The target was a neocarzinostatin family protein from Micromonosporaceae.

Target sequence: MSLSRHFRRVLTAAVVMTATAVTTAAPAFAAAVIPLSWTASYAGAQAGGTATYTQDPFGITRTTTVKGVIKTGSGSGCFHAVIDAQGTSWTSPATCSGETAQSFLTTFQAVSIGRVPTVRLCSAAGTSACGTAVPLW

Starting minibinder: QYSEEEIKRKILNFIRIIARSLGEKVDPEVDRMIREFLEENYEYRTESQKEELLKMAEEAEKAA

Computed backbone of the complex, before any changes:
Amino acid sequence: MSLSRHFRRVLTAAVVMTATAVTTAAPAFAAAVIPLSWTASYAGAQAGGTATYTQDPFGITRTTTVKGVIKTGSGSGCFHAVIDAQGTSWTSPATCSGETAQSFLTTFQAVSIGRVPTVRLCSAAGTSACGTAVPLW
Amino acid sequence: QYSEEEIKRKILNFIRIIARSLGEKVDPEVDRMIREFLEENYEYRTESQKEELLKMAEEAEKAA
């Protein structure tokens, strides 16, 4: 049995999987997902956006979608967002001084009980210097 | 048939397998978080949920 697909369907169709009902309609009101607003800054540049996640039925993993926009502001050079998710990192496309603010979107899966994933705004040059890490959960 | 302690141990190992597969280093700090999560949340699961979780833990063991 595939862990990922059956796991997700069991989560979203918990009512359907009761021993007494084959066709019980899944609740249309799945647990409300409230986006977490986040902001990050570095060297005059700013990034901000939202993080939204869903959990498996046992609360062990979270699938997290992060949306953000990078604005260079008074910063010079190029900047990108770096997401660290429990040993895995993701790096957005760079946005450079003089460019229109650019958006990014990414999705990752992480253990809900491990270290909290973070986002940082970093220089996209040489030695990647970064601002303070901001929690995404 | 497993004792409750054996079931908890298998579920604990399942969570460790998932954590490692997703990239988390399961050092003593993370391992403590996982154990605390299990102690706080296992009792609130129905017997059906515990049985399903055990089946998933056994399947993950075979795939590992």

Every structure and binding outcome here came from a computed prediction of the interface, and none was measured in an experiment.

## Step 1: Position 15

We began with phenylalanine in place of the binder's Ile15, and computed binding went down sharply. In the starting design, this isoleucine on the first helix rested against the target's Ile60. With phenylalanine, the binder could not be placed reliably on the target. Both side chains were hydrophobic, so the likely difficulty was the size and shape of the ring. The starting design remained our template, the best design so far.

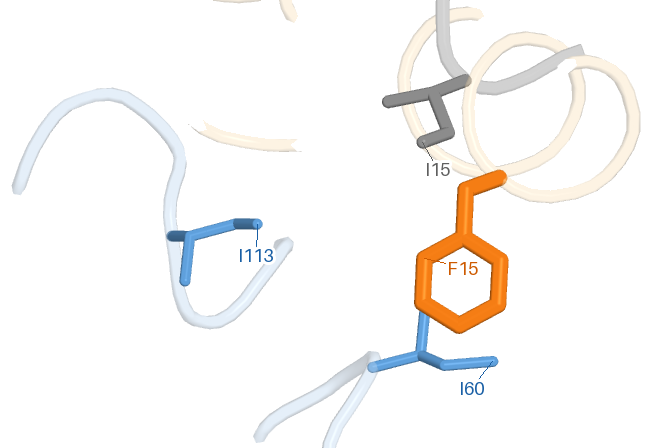
Phenylalanine in place of Ile15, with the old side chain in gray, the new one in orange, and the target's Ile60 and Ile113 in blue. In every panel, a dashed line is a polar contact in that particular model; the discussion ignores those that don't recur across predictions.

## Step 2: Position 27

With tryptophan in place of Asp27, the binder was predicted to bind far worse. The aspartate, in the loop after the first helix, had formed a salt bridge with the target's Arg115, and the variant had no dependable binding arrangement. Either the lost negative charge or the added bulk could have been responsible. The template kept Asp27.

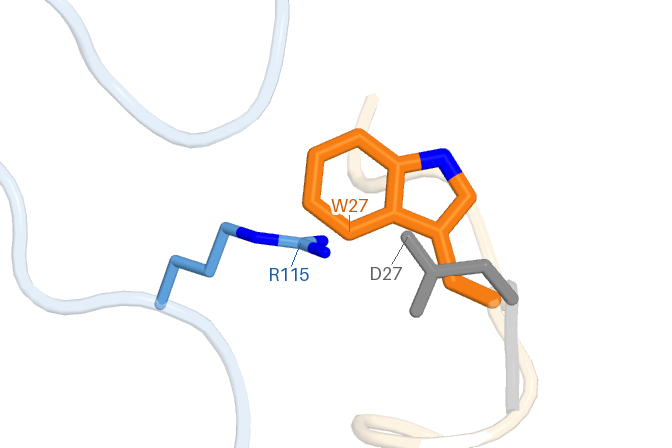
Tryptophan in place of Asp27 near the target's Arg115, overlaid on the earlier pose.

## Step 3: Positions 22 and 23

Next the binder received phenylalanine in place of Leu22 and serine in place of Gly23, and the predicted effect was strongly negative. Leu22, at the end of the first helix, had lain against the target's strand residues Gln109, Ala110 and Val111, while Gly23 only grazed the target's Gln86, Gly87 and Thr88. No convincing complex emerged. The ring may have crowded the strand, or the loop may have needed glycine's flexibility, but this step could not separate the two. Neither mutation was kept.

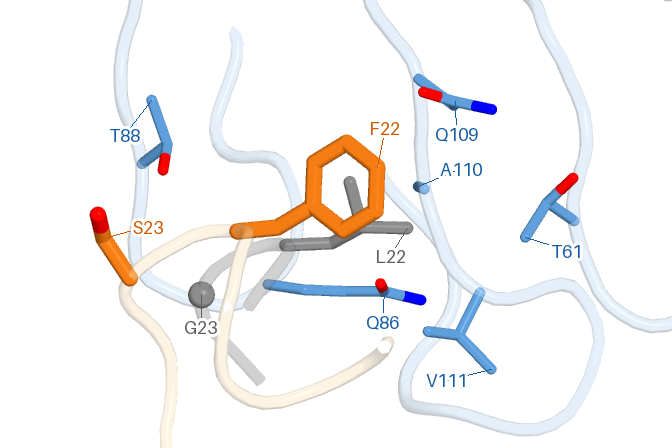
Phenylalanine in place of Leu22 and serine in place of Gly23, overlaid on the earlier pose near the target's Gln86, Thr88 and Gln109 to Val111.

## Step 4: Position 27

Glutamine in place of the binder's Asp27 was expected to hurt. It offered a polar group but no charge to pair with the target's Arg115, and the binder's placement again became uncertain. Since both a modest and a bulky neutral replacement fell short, the charge probably mattered here. The aspartate stayed.

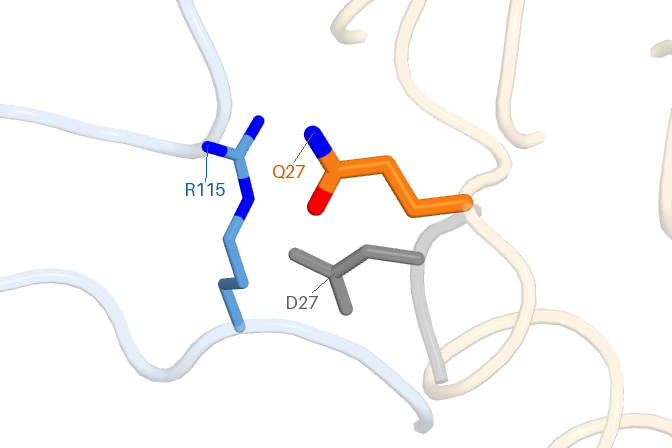
Glutamine in place of Asp27 beside the target's Arg115.

## Step 5: Positions 33 and 52

With aspartate in place of Met33 and threonine in place of Glu52, computed binding went up. On the binder's second helix, Met33 had leaned on the target's Ile113 and Gly114, whereas Asp33 hardly reached Ile113. On the third helix, Thr52 met the target's Phe58, as the glutamate had.

Elsewhere, the binder's Glu24 gained contact with the target's Gly114, while its Glu29 lost a salt bridge to the target's Arg115 and its Met56 left Phe58. These contacts did not readily explain the gain, and neither mutation could be credited alone. Both entered the template.

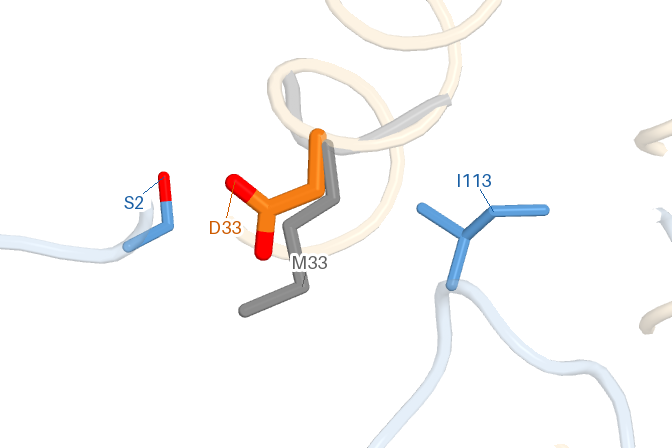
Aspartate in place of Met33 near the target's Ser2 and Ile113, with the old binder overlaid on the new pose.

## Step 6: Positions 24 and 37

Threonine in place of Glu24, together with valine in place of Phe37, had a large negative predicted effect. The binder's loop residue Glu24 had touched the target's Gln86, Gly114 and Arg115, with hydrogen bonds to the backbone of Gln86 and Arg115 and a salt bridge to that arginine. Phe37, on the second helix, had contacted the target's Ile113. The variant found no reliable position, perhaps because one or both shorter side chains no longer reached across. The pair was dropped.

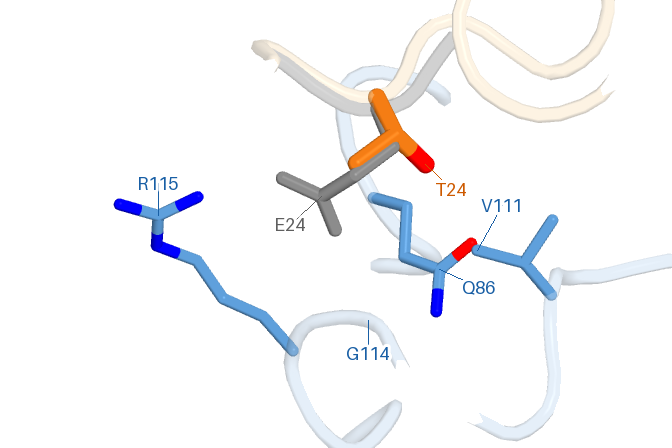
Threonine in place of Glu24, overlaid on the earlier pose among the target's Gln86, Val111, Gly114 and Arg115.

## Step 7: Position 22

Tryptophan in place of the binder's Leu22 sent computed binding steeply down. Leucine had fitted against the target's Gln109, Ala110 and Val111, but the tryptophan complex was too uncertain to read contacts from. A rigid double ring was plausibly too much to accommodate against that strand, and the template was unchanged.

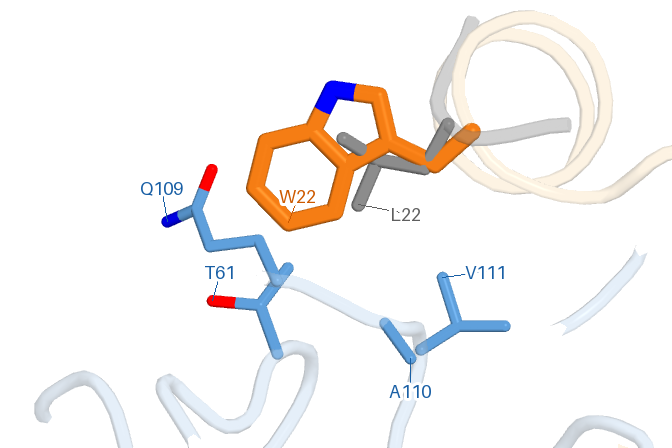
Tryptophan in place of Leu22, overlaid on the earlier pose beside the target's Thr61 and Gln109 to Val111.

## Step 8: Position 53

A binder with phenylalanine in place of Leu53 was predicted to bind much worse. This third-helix leucine had been among the side chains gathered around the target's Phe58. Although aromatic rings can pair favorably, the variant yielded no trustworthy complex, suggesting that the site depended on leucine's shape. Leu53 was retained.

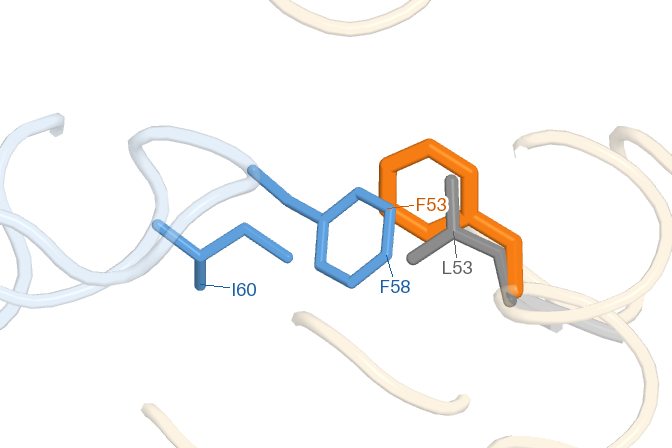
Phenylalanine in place of Leu53, overlaid on the earlier pose near the target's Phe58 and Ile60.

## Step 9: Position 45

For tyrosine in place of the binder's Arg45, the predicted effect was strongly positive. In the template, this arginine in the loop before the third helix only brushed the target's Phe58. Tyrosine settled against Phe58 and formed a hydrogen bond to its backbone. An aromatic ring probably made a better neighbor for that hydrophobic residue than a flexible, charged chain. Tyr45 joined the template.

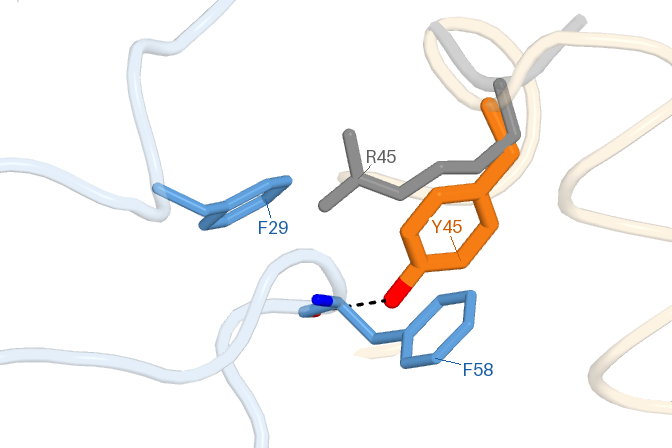
Tyrosine in place of Arg45 near the target's Phe29 and Phe58, with the old binder overlaid on the new pose.

## Step 10: Position 22

Phenylalanine in place of Leu22, this time alone, was expected to hurt. The template's leucine touched the target's Gln109 and Ala110, and the ring also reached Thr61 and Val111. The binder's Val30 and Tyr45 picked up the target's Gly114 and Phe29, respectively, but its Ile18 came away from the target's Ile60. Broader contact thus did not mean better predicted binding, possibly because the ring disturbed the seating of the first helix. Leucine stayed.

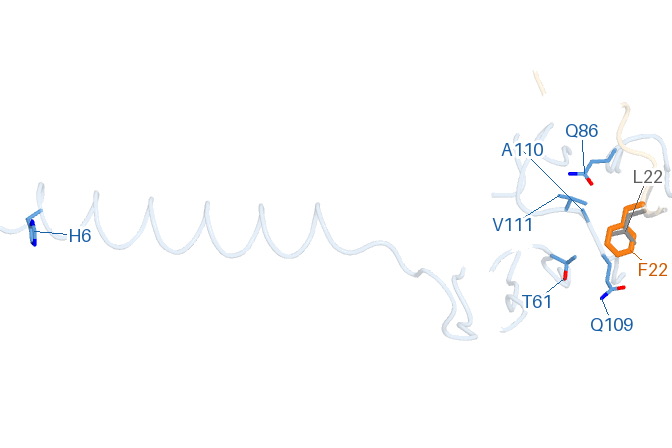
Phenylalanine in place of Leu22 beside the target's Thr61, Gln109, Ala110 and Val111.

## Step 11: Position 37

With methionine in place of the binder's Phe37, computed binding went down. The ring had spanned the target's Gly59, Ile60 and Ile113, and methionine held only the isoleucines. The binder's Asp33 gained contact with Ile113, and its Asn41 hydrogen-bonded to the backbone of the target's Phe58. However, the target's Arg115 lost both its hydrogen bond to the binder's Lys25 backbone and its salt bridge to Asp27. The broad, rigid ring may have helped seat the binder across these target loops, and it remained in the template.

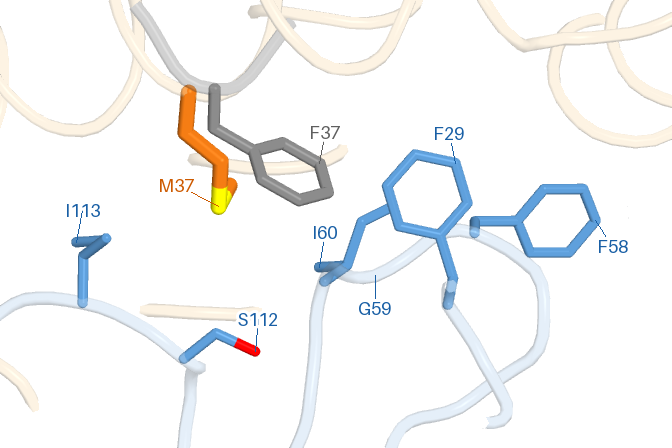
Methionine in place of Phe37 among the target's Phe58, Gly59, Ile60 and Ile113.

## Step 12: Positions 44 and 45

Asparagine in place of Tyr44 and tryptophan in place of Tyr45 left computed binding about the same. Position 44, on the binder's second helix, had no lasting contact with the target in either form. Trp45 still lay against the target's Phe58 but lacked tyrosine's hydrogen bond. This hinted that aromatic packing mattered more than that bond, although the accompanying mutation limited the inference. The template kept both tyrosines.

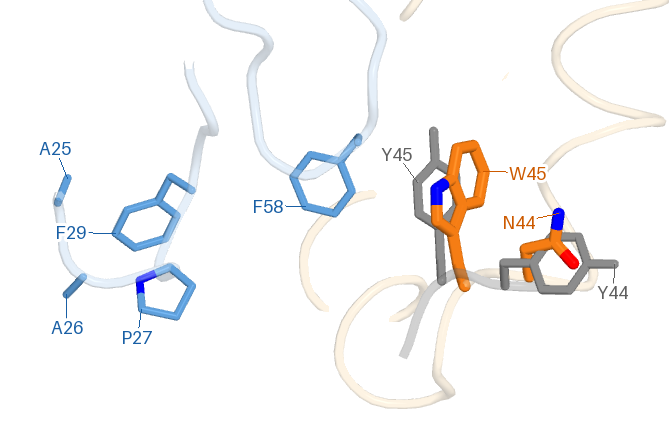
Asparagine in place of Tyr44 and tryptophan in place of Tyr45 near the target's Pro27, Phe29 and Phe58.

## Step 13: Position 53

Isoleucine in place of the binder's Leu53 had a negative predicted effect. Both residues touched the target's Phe58, yet in the variant the binder's Ile18 lost the target's Ile60. Moving the branch point nearer the backbone may have altered how the helices sat together. As with phenylalanine here, hydrophobicity alone seemed insufficient, and leucine was kept.

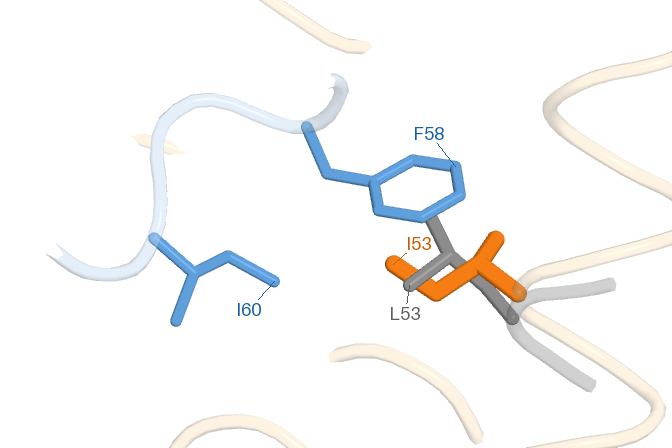
Isoleucine in place of Leu53 beside the target's Phe58 and Ile60.

## Step 14: Positions 37 and 41

Arginine in place of Phe37 and leucine in place of Asn41, both on the binder's second helix, were expected to hurt greatly. Arg37 reached the target's Ile113 but gave up Gly59 and Ile60, while Leu41 preserved asparagine's contact with the target's Phe29. The binder's Ile18, Ala19 and Glu24 also parted from the target's Ile60, Val111 and Gly114, respectively. A charge in a hydrophobic patch was a plausible cause, though the leucine could have contributed. Neither mutation went forward.

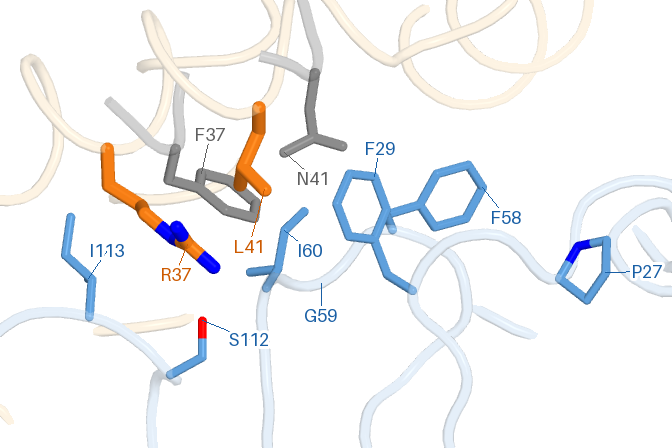
Arginine in place of Phe37 and leucine in place of Asn41 near the target's Phe29, Gly59, Ile60 and Ile113.

## Step 15: Positions 24 and 44

With glutamine in place of Glu24 and asparagine in place of Tyr44, the binder was predicted to bind about as well as the template. Gln24 stayed against the target's Gln86 and Gly114, kept the hydrogen bond to the Arg115 backbone and added one to the Ile113 backbone. It gave up the salt bridge, the backbone bond with Gln86, and packing against Val111 and Arg115. The binder's position 44 still made no consistent contact. The salt bridge from position 24 therefore appeared replaceable, and the template stood.

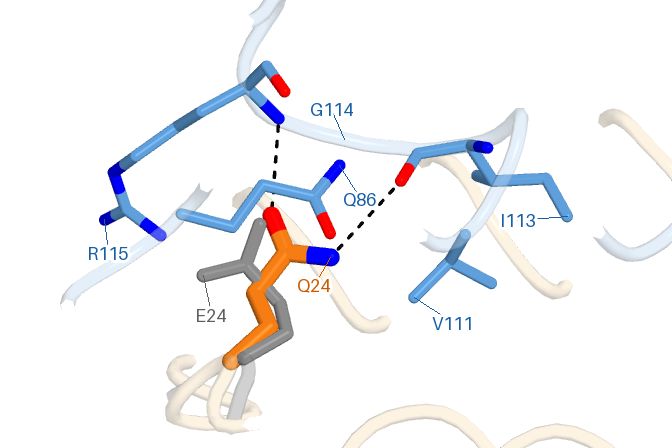
Glutamine in place of Glu24 near the target's Gln86 and Ile113 to Arg115, with the old binder overlaid on the new pose.

## Step 16: Position 24

Tyrosine in place of the binder's Glu24 was expected to help. Like glutamate, it lay against the target's Gln86, Val111 and Arg115 and hydrogen-bonded to the Arg115 backbone. It added a bond to the Ile113 backbone, while losing the salt bridge, the Gly114 contact and the backbone bond with Gln86.

The binder's Asp33 and Tyr45 gained the target's Gly114 and Phe29, respectively, whereas its Ala19 left Val111 and its Lys25 no longer bonded to Arg115. A ring with a polar tip seemed to suit this mix of nonpolar surface and exposed backbone. Tyr24 entered the template.

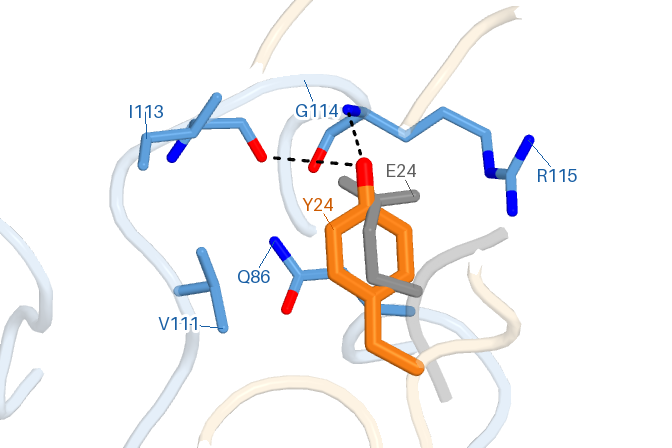
Tyrosine in place of Glu24 among the target's Gln86, Val111, Ile113, Gly114 and Arg115.

## Step 17: Position 24

Glutamine in place of the binder's Tyr24 brought computed binding down. It preserved the hydrogen bonds to the backbone of the target's Ile113 and Arg115 and restored the backbone bond with Gln86, but traded packing against Val111 and Arg115 for Gly114. The binder's Val30 also replaced its Asp33 against Gly114. With hydrogen bonding maintained, the ring's packing was the likelier source of tyrosine's advantage. Tyr24 stayed.

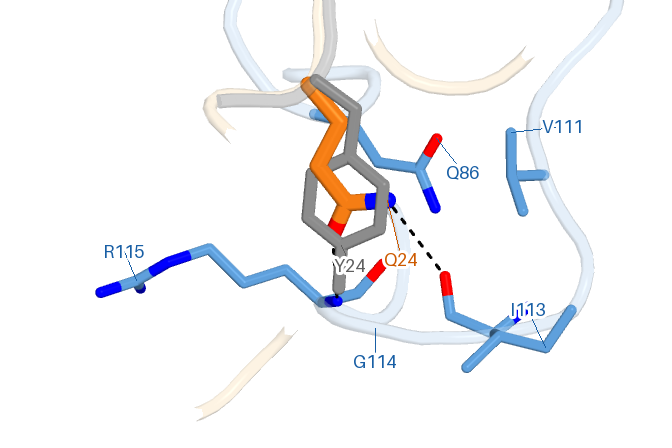
Glutamine in place of Tyr24 near the target's Gln86, Val111 and Ile113 to Arg115, with the old binder overlaid on the new pose.

## Step 18: Position 49

With tyrosine in place of Gln49, the binder was predicted to bind far worse. The glutamine, on the third helix, had rested on the target's Phe58. In the variant the binder shifted, and Tyr49 instead met the target's Thr61, Gln109 and Ala110, hydrogen-bonding to Thr61. The binder's Leu22 lost Ala110, while its Tyr24 and Asp27 lost their packing and salt bridge, respectively, with the target's Arg115. The new contacts apparently could not repay that disruption, and the mutation was set aside.

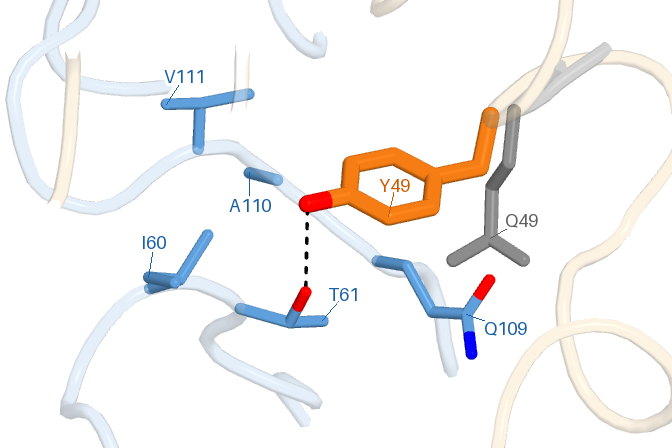
Tyrosine in place of Gln49 near the target's Thr61, Gln109 and Ala110, with the old binder overlaid on the new pose.

## The design and its target

The best design in the series was the template from step 16, predicted to bind far better than the start, with a confidently modelled interface. It carried tyrosine in place of Glu24, aspartate in place of Met33, tyrosine in place of Arg45 and threonine in place of Glu52.

Final sequence: QYSEEEIKRKILNFIRIIARSLGYKVDPEVDRDIREFLEENYEYYTESQKETLLKMAEEAEKAA

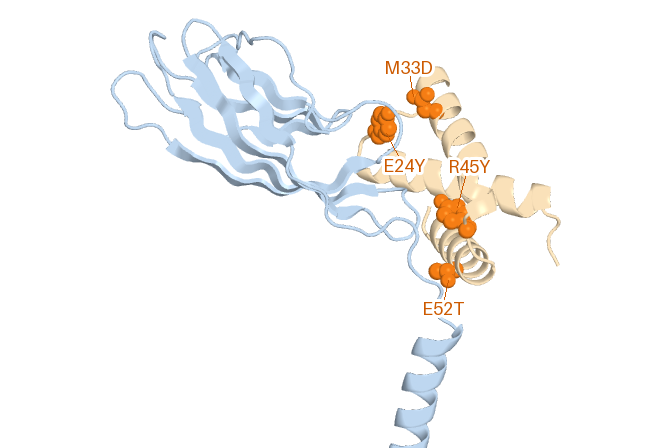
The whole final complex, with the target in pale blue, the binder in pale orange and side chains that differ from the start as orange spheres.

The predictions favored a binder that surrounded the target's Phe58, using an aromatic residue at position 45 supported by Gln49, Thr52, Leu53 and Met56. The binder's Tyr45 and Asn41 also reached the target's Phe29. They favored aliphatic side chains along the first helix, with Ile15 and Ile18 on the target's Ile60 and Leu22 on its Gln109 and Ala110, and a phenylalanine at position 37 spanning its Gly59 and Ile113. Around the target's Arg115, they preferred a negative charge at binder position 27 and a tyrosine at 24 that could both pack and hydrogen-bond to backbone. The binder's Asp33 and Thr52 were supported only as a pair.

The changes to avoid in the binder, by these predictions, were aromatic rings at positions 15, 22, 49 and 53, isoleucine at 53, neutral replacements for Asp27, and loss of the ring at 37.